The target is glutathione peroxidase from land plants (Embryophyta).

Target sequence: MASHSNQPQSIHEFTVKDAKGNDVNLSTYKGKVLLIVNVASQCGLTNSNYTELTQLYEKYKNQGLEILAFPCNQFGSQEPGTNEEIQEFVCTRFKAEYPVFDKVEVNGDNAAPIYKYMKSVKGGLFGDNIKWNFSKFLVNKEGEVVDRYAPTTSPLSIEKDIKKLLEKA

Starting antibody Fv, numbered sequentially along each chain: VH: EVQLVESGGGLVQPGGSLRLSCAASGFTIKGYYMHWVRQAPGKGLEWVASIEPYDGYTSYADSVKGRFTISADTSKNTAYLQMNSLRAEDTAVYYCARWIPFGLDYWGQGTLVTVSS VL: DIQMTQSPSSLSASVGDRVTITCRASQSIDDELAWYQQKPGKAPKLLIYSASKLQSGVPSRFSGSRSGTDFTLTISSLQPEDFATYYCQQAYSDPFTFGQGTKVEIK

In silico complex, binder last:
Amino acid sequence: MASHSNQPQSIHEFTVKDAKGNDVNLSTYKGKVLLIVNVASQCGLTNSNYTELTQLYEKYKNQGLEILAFPCNQFGSQEPGTNEEIQEFVCTRFKAEYPVFDKVEVNGDNAAPIYKYMKSVKGGLFGDNIKWNFSKFLVNKEGEVVDRYAPTTSPLSIEKDIKKLLEKA
Amino acid sequence: EVQLVESGGGLVQPGGSLRLSCAASGFTIKGYYMHWVRQAPGKGLEWVASIEPYDGYTSYADSVKGRFTISADTSKNTAYLQMNSLRAEDTAVYYCARWIPFGLDYWGQGTLVTVSS
Amino acid sequence: DIQMTQSPSSLSASVGDRVTITCRASQSIDDELAWYQQKPGKAPKLLIYSASKLQSGVPSRFSGSRSGTDFTLTISSLQPEDFATYYCQQAYSDPFTFGQGTKVEIK
Repeated sequence: MASHSNQPQSIHEFTVKDAKGNDVNLSTYKGKVLLIVNVASQCGLTNSNYTELTQLYEKYKNQGLEILAFPCNQFGSQEPGTNEEIQEFVCTRFKAEYPVFDKVEVNGDNAAPIYKYMKSVKGGLFGDNIKWNFSKFLVNKEGEVVDRYAPTTSPLSIEKDIKKLLEKA
Repeated sequence: EVQLVESGGGLVQPGGSLRLSCAASGFTIKGYYMHWVRQAPGKGLEWVASIEPYDGYTSYADSVKGRFTISADTSKNTAYLQMNSLRAEDTAVYYCARWIPFGLDYWGQGTLVTVSS
Repeated sequence: DIQMTQSPSSLSASVGDRVTITCRASQSIDDELAWYQQKPGKAPKLLIYSASKLQSGVPSRFSGSRSGTDFTLTISSLQPEDFATYYCQQAYSDPFTFGQGTKVEIK
């Protein structure tokens, strides 16, 4: 019998797969502010989001910002490529140096555990489900999910919230 | 070319049932939120129902909840609206539409449902 | 439920005029709003999504903007083919309510 998991958790309790299939324990991000984004290569939002994510990362990476990108093919089938193709696209086109992980599902029974958790903490606007590519979650230095942003919220419009969390002792 | 074609409208007596179909072409409905929107004669637009493309989560307007059921058959690339216990106020043109982030970008031509004794 | 109050309910204007239509949301909906054009006997057509983004194939004389919970559709230079009824719709949460419509008549 599965038990209900109502207990408070932290993002740091989760393990995810990198693009090569290796385990990454998110406890390695303790003390960092995280912006967690489901991404796609073939979306109308792709160019603006990746451009602005790279701008944020370059500005704040040495101040403790990390961006965790999770490719997802569930919306319009707009992320069909392999992890290798996705890595090449993001690195070459947008000079992304932040981690881009293994492709995941974000909705449904097979949603990645981290996405089930984040949705449970910051409920959605349509039955908690992720609405589209480039939905964002903001995580503080303690691993708490503090905000959720719609796909069309630009990464640069989140900068004020990121600075506030980075400045906190 | 993206197209949505509704069918199944017609004249029905109060308390009757109809099933509307929305056949999609030019894209695969799996991966898109699909909506039904209706418009009573001479009136504005009213959202009726939505279906989430991957886990099948559905949402309904209060006016139709418990009477209407939205569904999709991805193998037929078709969305459906089952309408039971129809009332005179359900008389409208029914549109299906495809959702993209914060807009319905393609609409069908609509199918007329008339509920009258 | 989120109420979308659209104004005016109708207007008349001349070709070349700047036309402004407003929707006010009863609560914050971020930029999760769309504008549609509907001509008599036809399905609605998406003009603007996400409050300000122009749909492909829509003339650049159409634009959308947001100030808090107030949303504006602007037609910078009205053309004869712009005679229609215009609707806003919030896409923030169900029920995904529409404004009551604005009928634009060309003098």

All structures here are models, so every effect on binding is a prediction rather than a measurement.

## Round 1

The variant with heavy tyrosine 57 to phenylalanine, serine 59 to aspartate and phenylalanine 102 to histidine, plus light phenylalanine 96 to histidine, shows far poorer predicted binding. It cannot be placed reliably. Heavy Tyr57, heavy Ser59 and light Phe96 surround target Phe126, whose ring may dislike more polar neighbors.

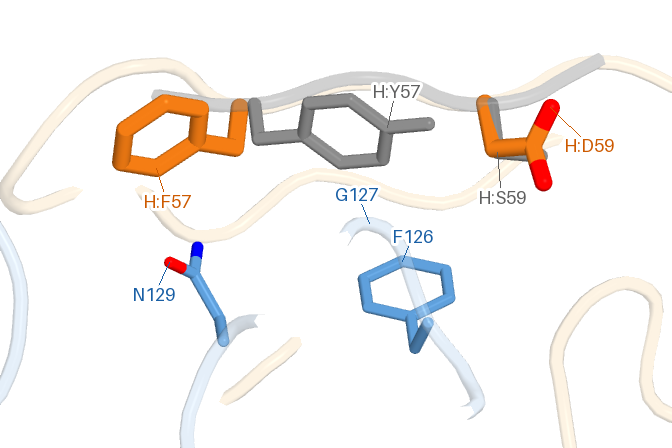
Heavy tyrosine 57 to phenylalanine and serine 59 to aspartate, overlaid on the earlier pose by target Phe126 and Gly127, with old side chains gray, new ones orange and target residues blue. The close-ups each come from a single predicted structure, whose polar contacts are dashed; a bond that most other predictions lack is treated as absent in the text.

## Round 2

Heavy proline 101 to valine is predicted to be a large regression from the working design. Pro101 rests against target Trp132, while the variant's position is uncertain. In this setting, the loop may depend on proline's rigidity.

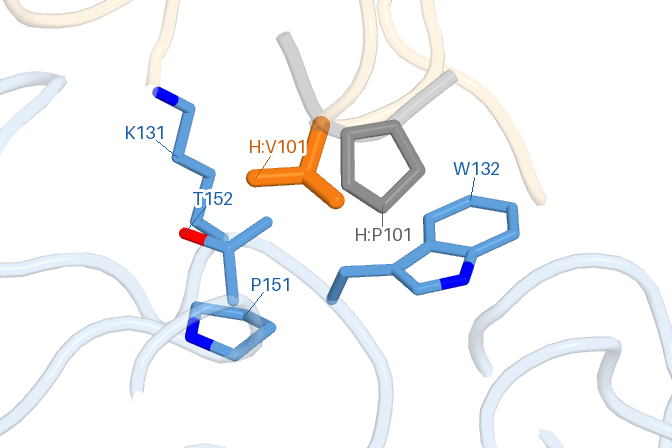
Heavy proline 101 to valine near target Trp132, Pro151 and Thr152.

## Round 3

Predicted binding after heavy phenylalanine 102 to proline is worse than that of the working design. Phe102 covers target Ala150, Pro151 and Thr152, but proline reaches only Thr152. New contacts elsewhere, with target Leu125, Phe126 and Trp132, apparently cannot replace the broad aromatic ring.

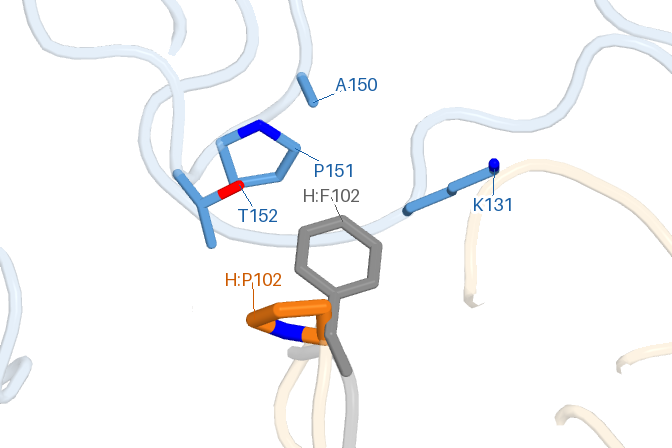
Heavy phenylalanine 102 to proline beside target Ala150, Pro151 and Thr152.

## Round 4

With heavy tyrosine 33 to phenylalanine and glutamate 52 to asparagine, plus light serine 50 to glutamine and tyrosine 92 to isoleucine, the binder is expected to grip the target far worse. No dependable pose emerges. Phenylalanine lacks the hydroxyl that bonds heavy Tyr33 to the backbone of target Ile130, and light Tyr92 gives up a ring lying against target Leu125. Either change could contribute.

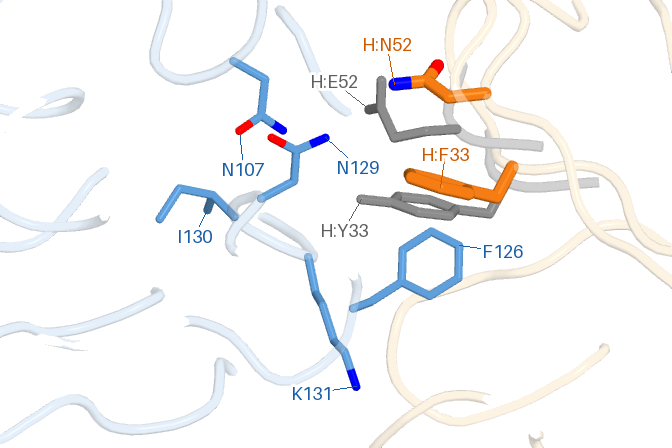
Heavy tyrosine 33 to phenylalanine and glutamate 52 to asparagine, overlaid on the earlier pose near target Phe126, Ile130 and Lys131.

## Round 5

According to the structural model, mutating heavy isoleucine 29 to leucine, tyrosine 57 to aspartate and phenylalanine 102 to leucine decreases binding. The new contacts are uncertain. Ile29 has no consistent target contact, so the likelier cost is losing the rings against target Phe126 and Gly127 (Tyr57) and Ala150 to Thr152 (Phe102).

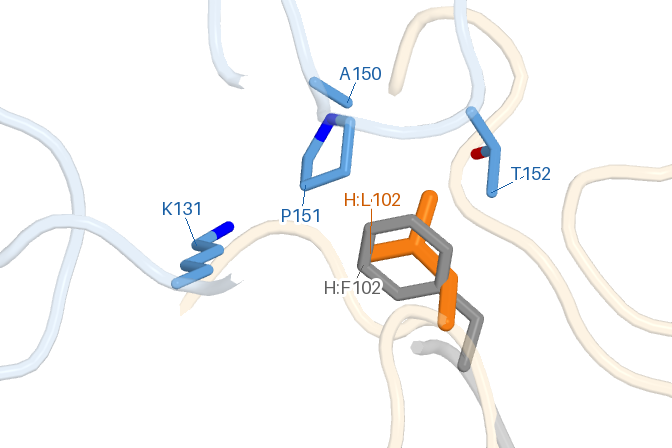
Heavy phenylalanine 102 to leucine near target Ala150, Pro151 and Thr152.

## Round 6

The predicted outcome of heavy glycine 31 to alanine, tyrosine 54 to asparagine and tryptophan 99 to tyrosine, with light aspartate 94 to serine, is a large loss of binding. The model cannot settle on a pose. In the working design, heavy Gly31 bonds backbone to backbone with target Gly76, Tyr54 touches target Gln74 and hydrogen-bonds to Glu105, and Trp99 lies against target Lys131. Shrinking both aromatics plausibly weakens this fit.

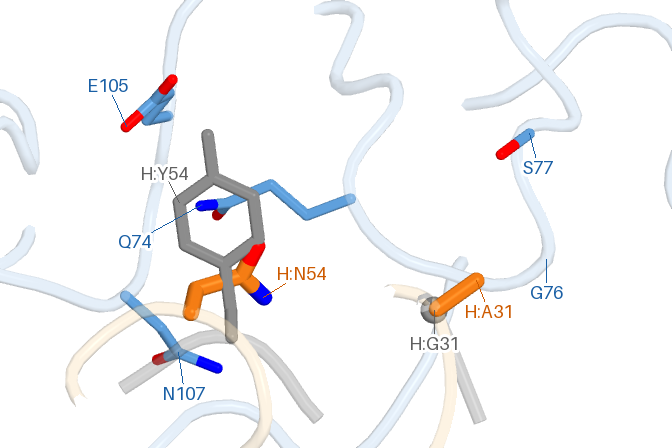
Heavy glycine 31 to alanine and tyrosine 54 to asparagine near target Gln74, Gly76 and Glu105.

## Round 7

The variant with heavy tyrosine 33 to histidine and serine 50 to isoleucine, plus light alanine 91 to isoleucine and serine 93 to valine, shows far poorer predicted binding. Its placement is unresolved. Histidine may not reach target Ile130 as heavy Tyr33 does. The isoleucines may also crowd target Phe126, which heavy Ser50 touches, and Lys131, which bonds to the backbone of light Ala91.

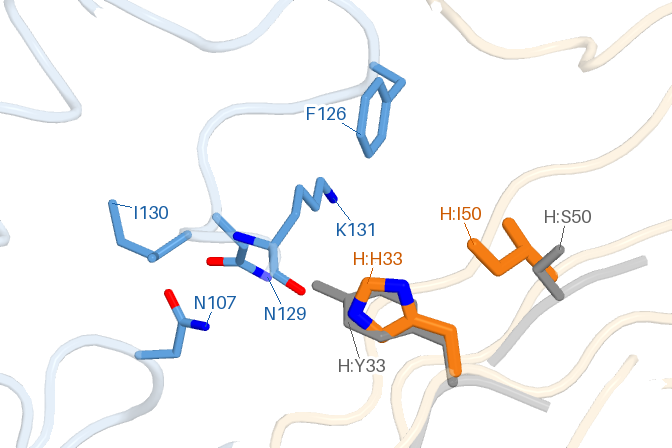
Heavy tyrosine 33 to histidine and serine 50 to isoleucine, overlaid on the earlier pose near target Phe126, Ile130 and Lys131.

## Round 8

Heavy glutamate 52 to tyrosine and proline 101 to valine, with light proline 95 to valine, give a predicted improvement on the working design. All three carry forward.

Where heavy Glu52 had no consistent contact, Tyr52 hydrogen-bonds to the backbone of target Gln74 and leans on Phe75, using both hydroxyl and ring. Heavy Val101 keeps target Trp132 and adds Pro151 and Thr152, although heavy Phe102 leaves Ala150. Light Val95 stays off the target, but nearby Ser93 and Asp94 engage target Leu125, perhaps through a reshaped loop. Since Val101 alone fares badly in round 2, its effect evidently depends on one or both accompanying mutations.

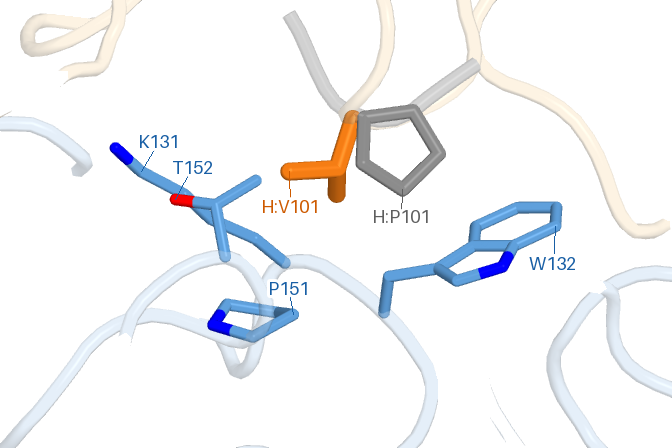
Heavy proline 101 to valine beside target Trp132, Pro151 and Thr152.

## Round 9

Predicted binding after heavy isoleucine 100 to glutamate is better than that of the working design, and the mutation is kept. Both side chains lie against target Trp132. Heavy Val101 now reaches target Leu45, heavy Phe102 meets Gly44, and light Glu32 trades its salt bridge with target Lys131 for a hydrogen bond to Thr152. Heavy Tyr33 loses target Phe126, and heavy Tyr57 loses a bond to Gly127. The heavy CDR3 loop may sit better, but these mixed changes do not clearly explain the gain.

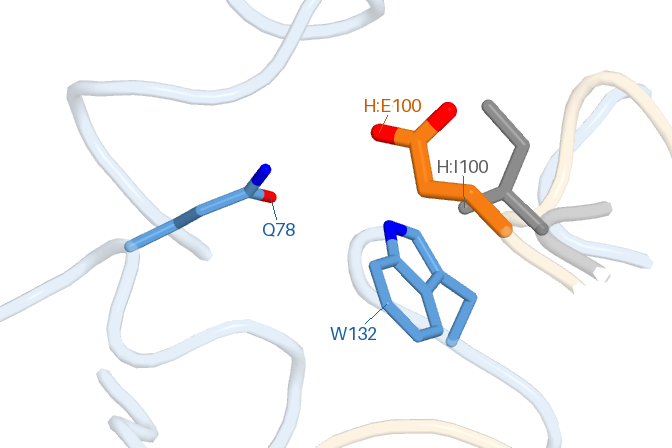
Heavy isoleucine 100 to glutamate near target Gln78 and Trp132.

## Round 10

With heavy threonine 28 to aspartate and leucine 104 to phenylalanine, plus light aspartate 30 to threonine and alanine 91 to aspartate, the binder is expected to grip the target better. This becomes the working design.

Light Asp91 keeps the backbone hydrogen bond to target Lys131 and adds a salt bridge, while light Glu32 returns from Thr152 to that lysine. Heavy Tyr33 shifts from target Lys131 back to Phe126, which light Tyr92 leaves. The other new residues make no consistent target contact. Placing acids around the positive lysine is a plausible explanation, though Asp91 is not tested alone.

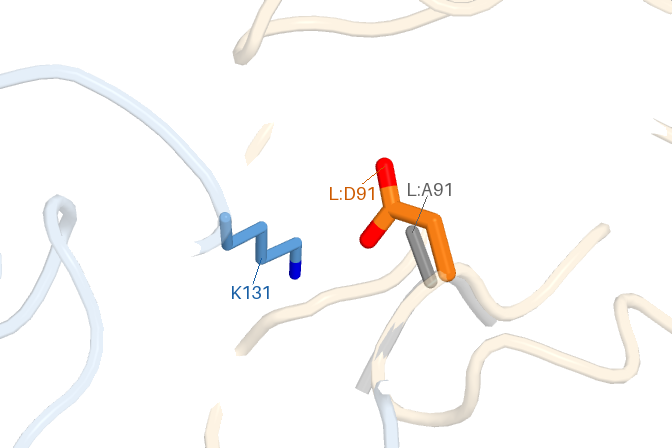
Light alanine 91 to aspartate beside target Lys131.

## Round 11

According to the structural model, heavy tyrosine 33 to serine and phenylalanine 102 to asparagine, with light serine 50 to arginine and tyrosine 92 to asparagine, sharply decrease binding. No trustworthy pose results. Small polar side chains replace rings that cover target Phe126 (heavy Tyr33), Gly44 and Leu45 (heavy Phe102), and Leu125 (light Tyr92), probably sacrificing hydrophobic contact. Light Ser50 only grazes target Thr152, and arginine's effect there is unclear.

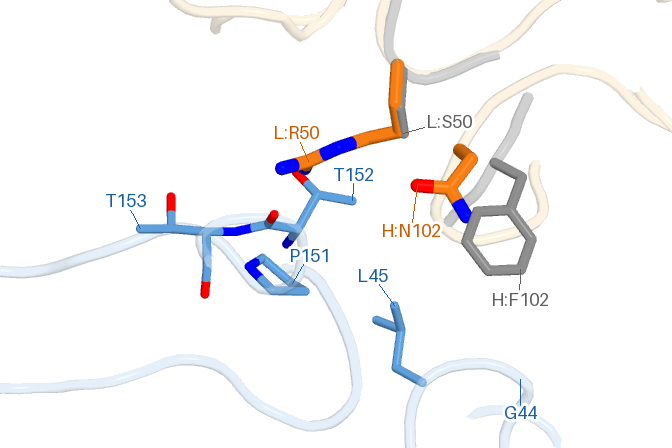
Light serine 50 to arginine and heavy phenylalanine 102 to asparagine, overlaid on the earlier pose near target Gly44, Leu45 and Thr152.

## Round 12

The predicted outcome of heavy tyrosine 32 to valine and tyrosine 54 to asparagine, with light aspartate 91 to asparagine, is a large loss of binding. Heavy Val32 loses target Gly76 and only brushes Trp132. Heavy Asn54 hydrogen-bonds to target Gln74 but gives up tyrosine's packing and its bond to Glu105. Neutral light Asn91 retains the backbone bond to target Lys131 without the salt bridge. Contacts with target Gly44 and Leu45 also drop away, so the damage may be cumulative.

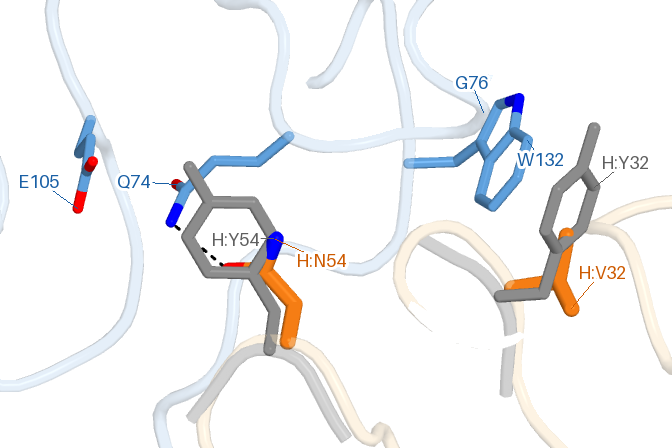
Heavy tyrosine 54 to asparagine and tyrosine 32 to valine near target Gln74, Gly76, Glu105 and Trp132.

## Round 13

The variant with heavy glycine 31 to aspartate and tyrosine 57 to tryptophan, plus light phenylalanine 96 to tyrosine, shows poorer predicted binding. Heavy Asp31 keeps the backbone bond to target Gly76 and adds a hydrogen bond to Ser77. However, heavy Trp57 retains only target Asn129, losing tyrosine's packing and backbone bonds at Phe126 and Gly127, and light Tyr96 leaves Phe126. Those losses probably outweigh the additions.

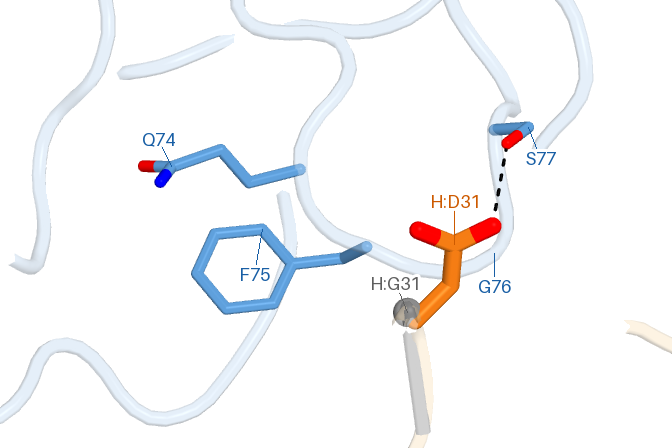
Heavy glycine 31 to aspartate near target Gly76 and Ser77.

## Round 14

Heavy tyrosine 33 to isoleucine and tyrosine 57 to phenylalanine, with light aspartate 91 to phenylalanine, give a large predicted regression from the working design. The binding pose is uncertain. The mutations remove hydroxyls that bond to the target backbone at Phe126, Gly127 and Ile130, along with a charge paired with Lys131. Hydrophobic bulk seems a poor substitute.

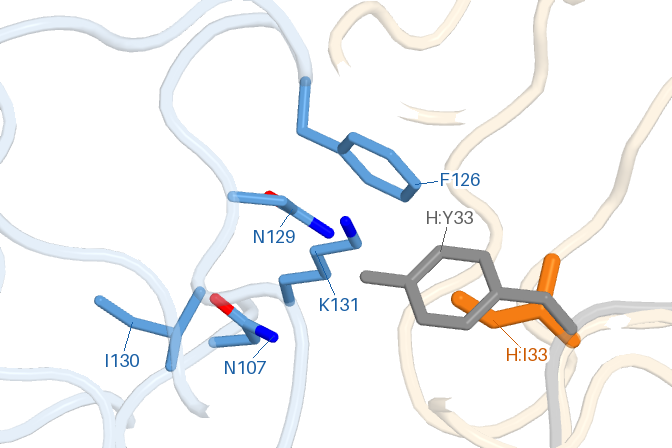
Heavy tyrosine 33 to isoleucine, overlaid on the earlier pose near target Phe126, Ile130 and Lys131.

## The resulting design

The overall best is the round 10 design, which has a confidently modeled interface and far better predicted binding than the start. It carries heavy Asp28, Tyr52, Glu100, Val101 and Phe104, and light Thr30, Asp91 and Val95.

Final sequence: VH: EVQLVESGGGLVQPGGSLRLSCAASGFDIKGYYMHWVRQAPGKGLEWVASIYPYDGYTSYADSVKGRFTISADTSKNTAYLQMNSLRAEDTAVYYCARWEVFGFDYWGQGTLVTVSS VL: DIQMTQSPSSLSASVGDRVTITCRASQSITDELAWYQQKPGKAPKLLIYSASKLQSGVPSRFSGSRSGTDFTLTISSLQPEDFATYYCQQDYSDVFTFGQGTKVEIK

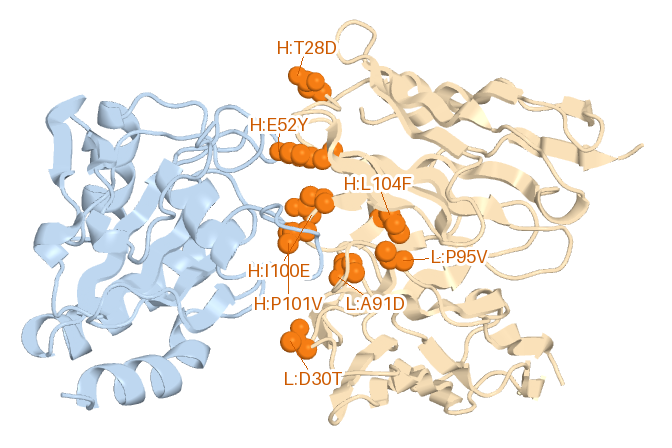
The final complex, with the target pale blue, the binder pale orange and side chains that differ from the start as orange spheres.

## What this target wants

The predictions favor aromatic and hydrogen-bonding contacts along the target loop from Leu125 to Trp132. Heavy Tyr33 and Tyr57 pack around target Phe126 while bonding to the loop's backbone, and light Phe96 adds a nonpolar ring. Light Tyr92, Ser93 and Asp94 hold target Leu125. Target Lys131 suits acids at light 32 and 91, with heavy Trp99 alongside.

Elsewhere, the models favor tyrosines at heavy 32, 52 and 54 against target Gln74 to Gly76 and Glu105. They prefer glutamate to isoleucine at heavy 100, beside target Trp132, and a large ring at heavy 102, which ends up against Gly44 and Leu45.

The predictions argue against shrinking interface aromatics, removing the bonding hydroxyls, neutralizing light Asp91 or introducing heavy Val101 alone. Most of this evidence comes from combined mutations, so it supports the overall pattern more firmly than any single choice.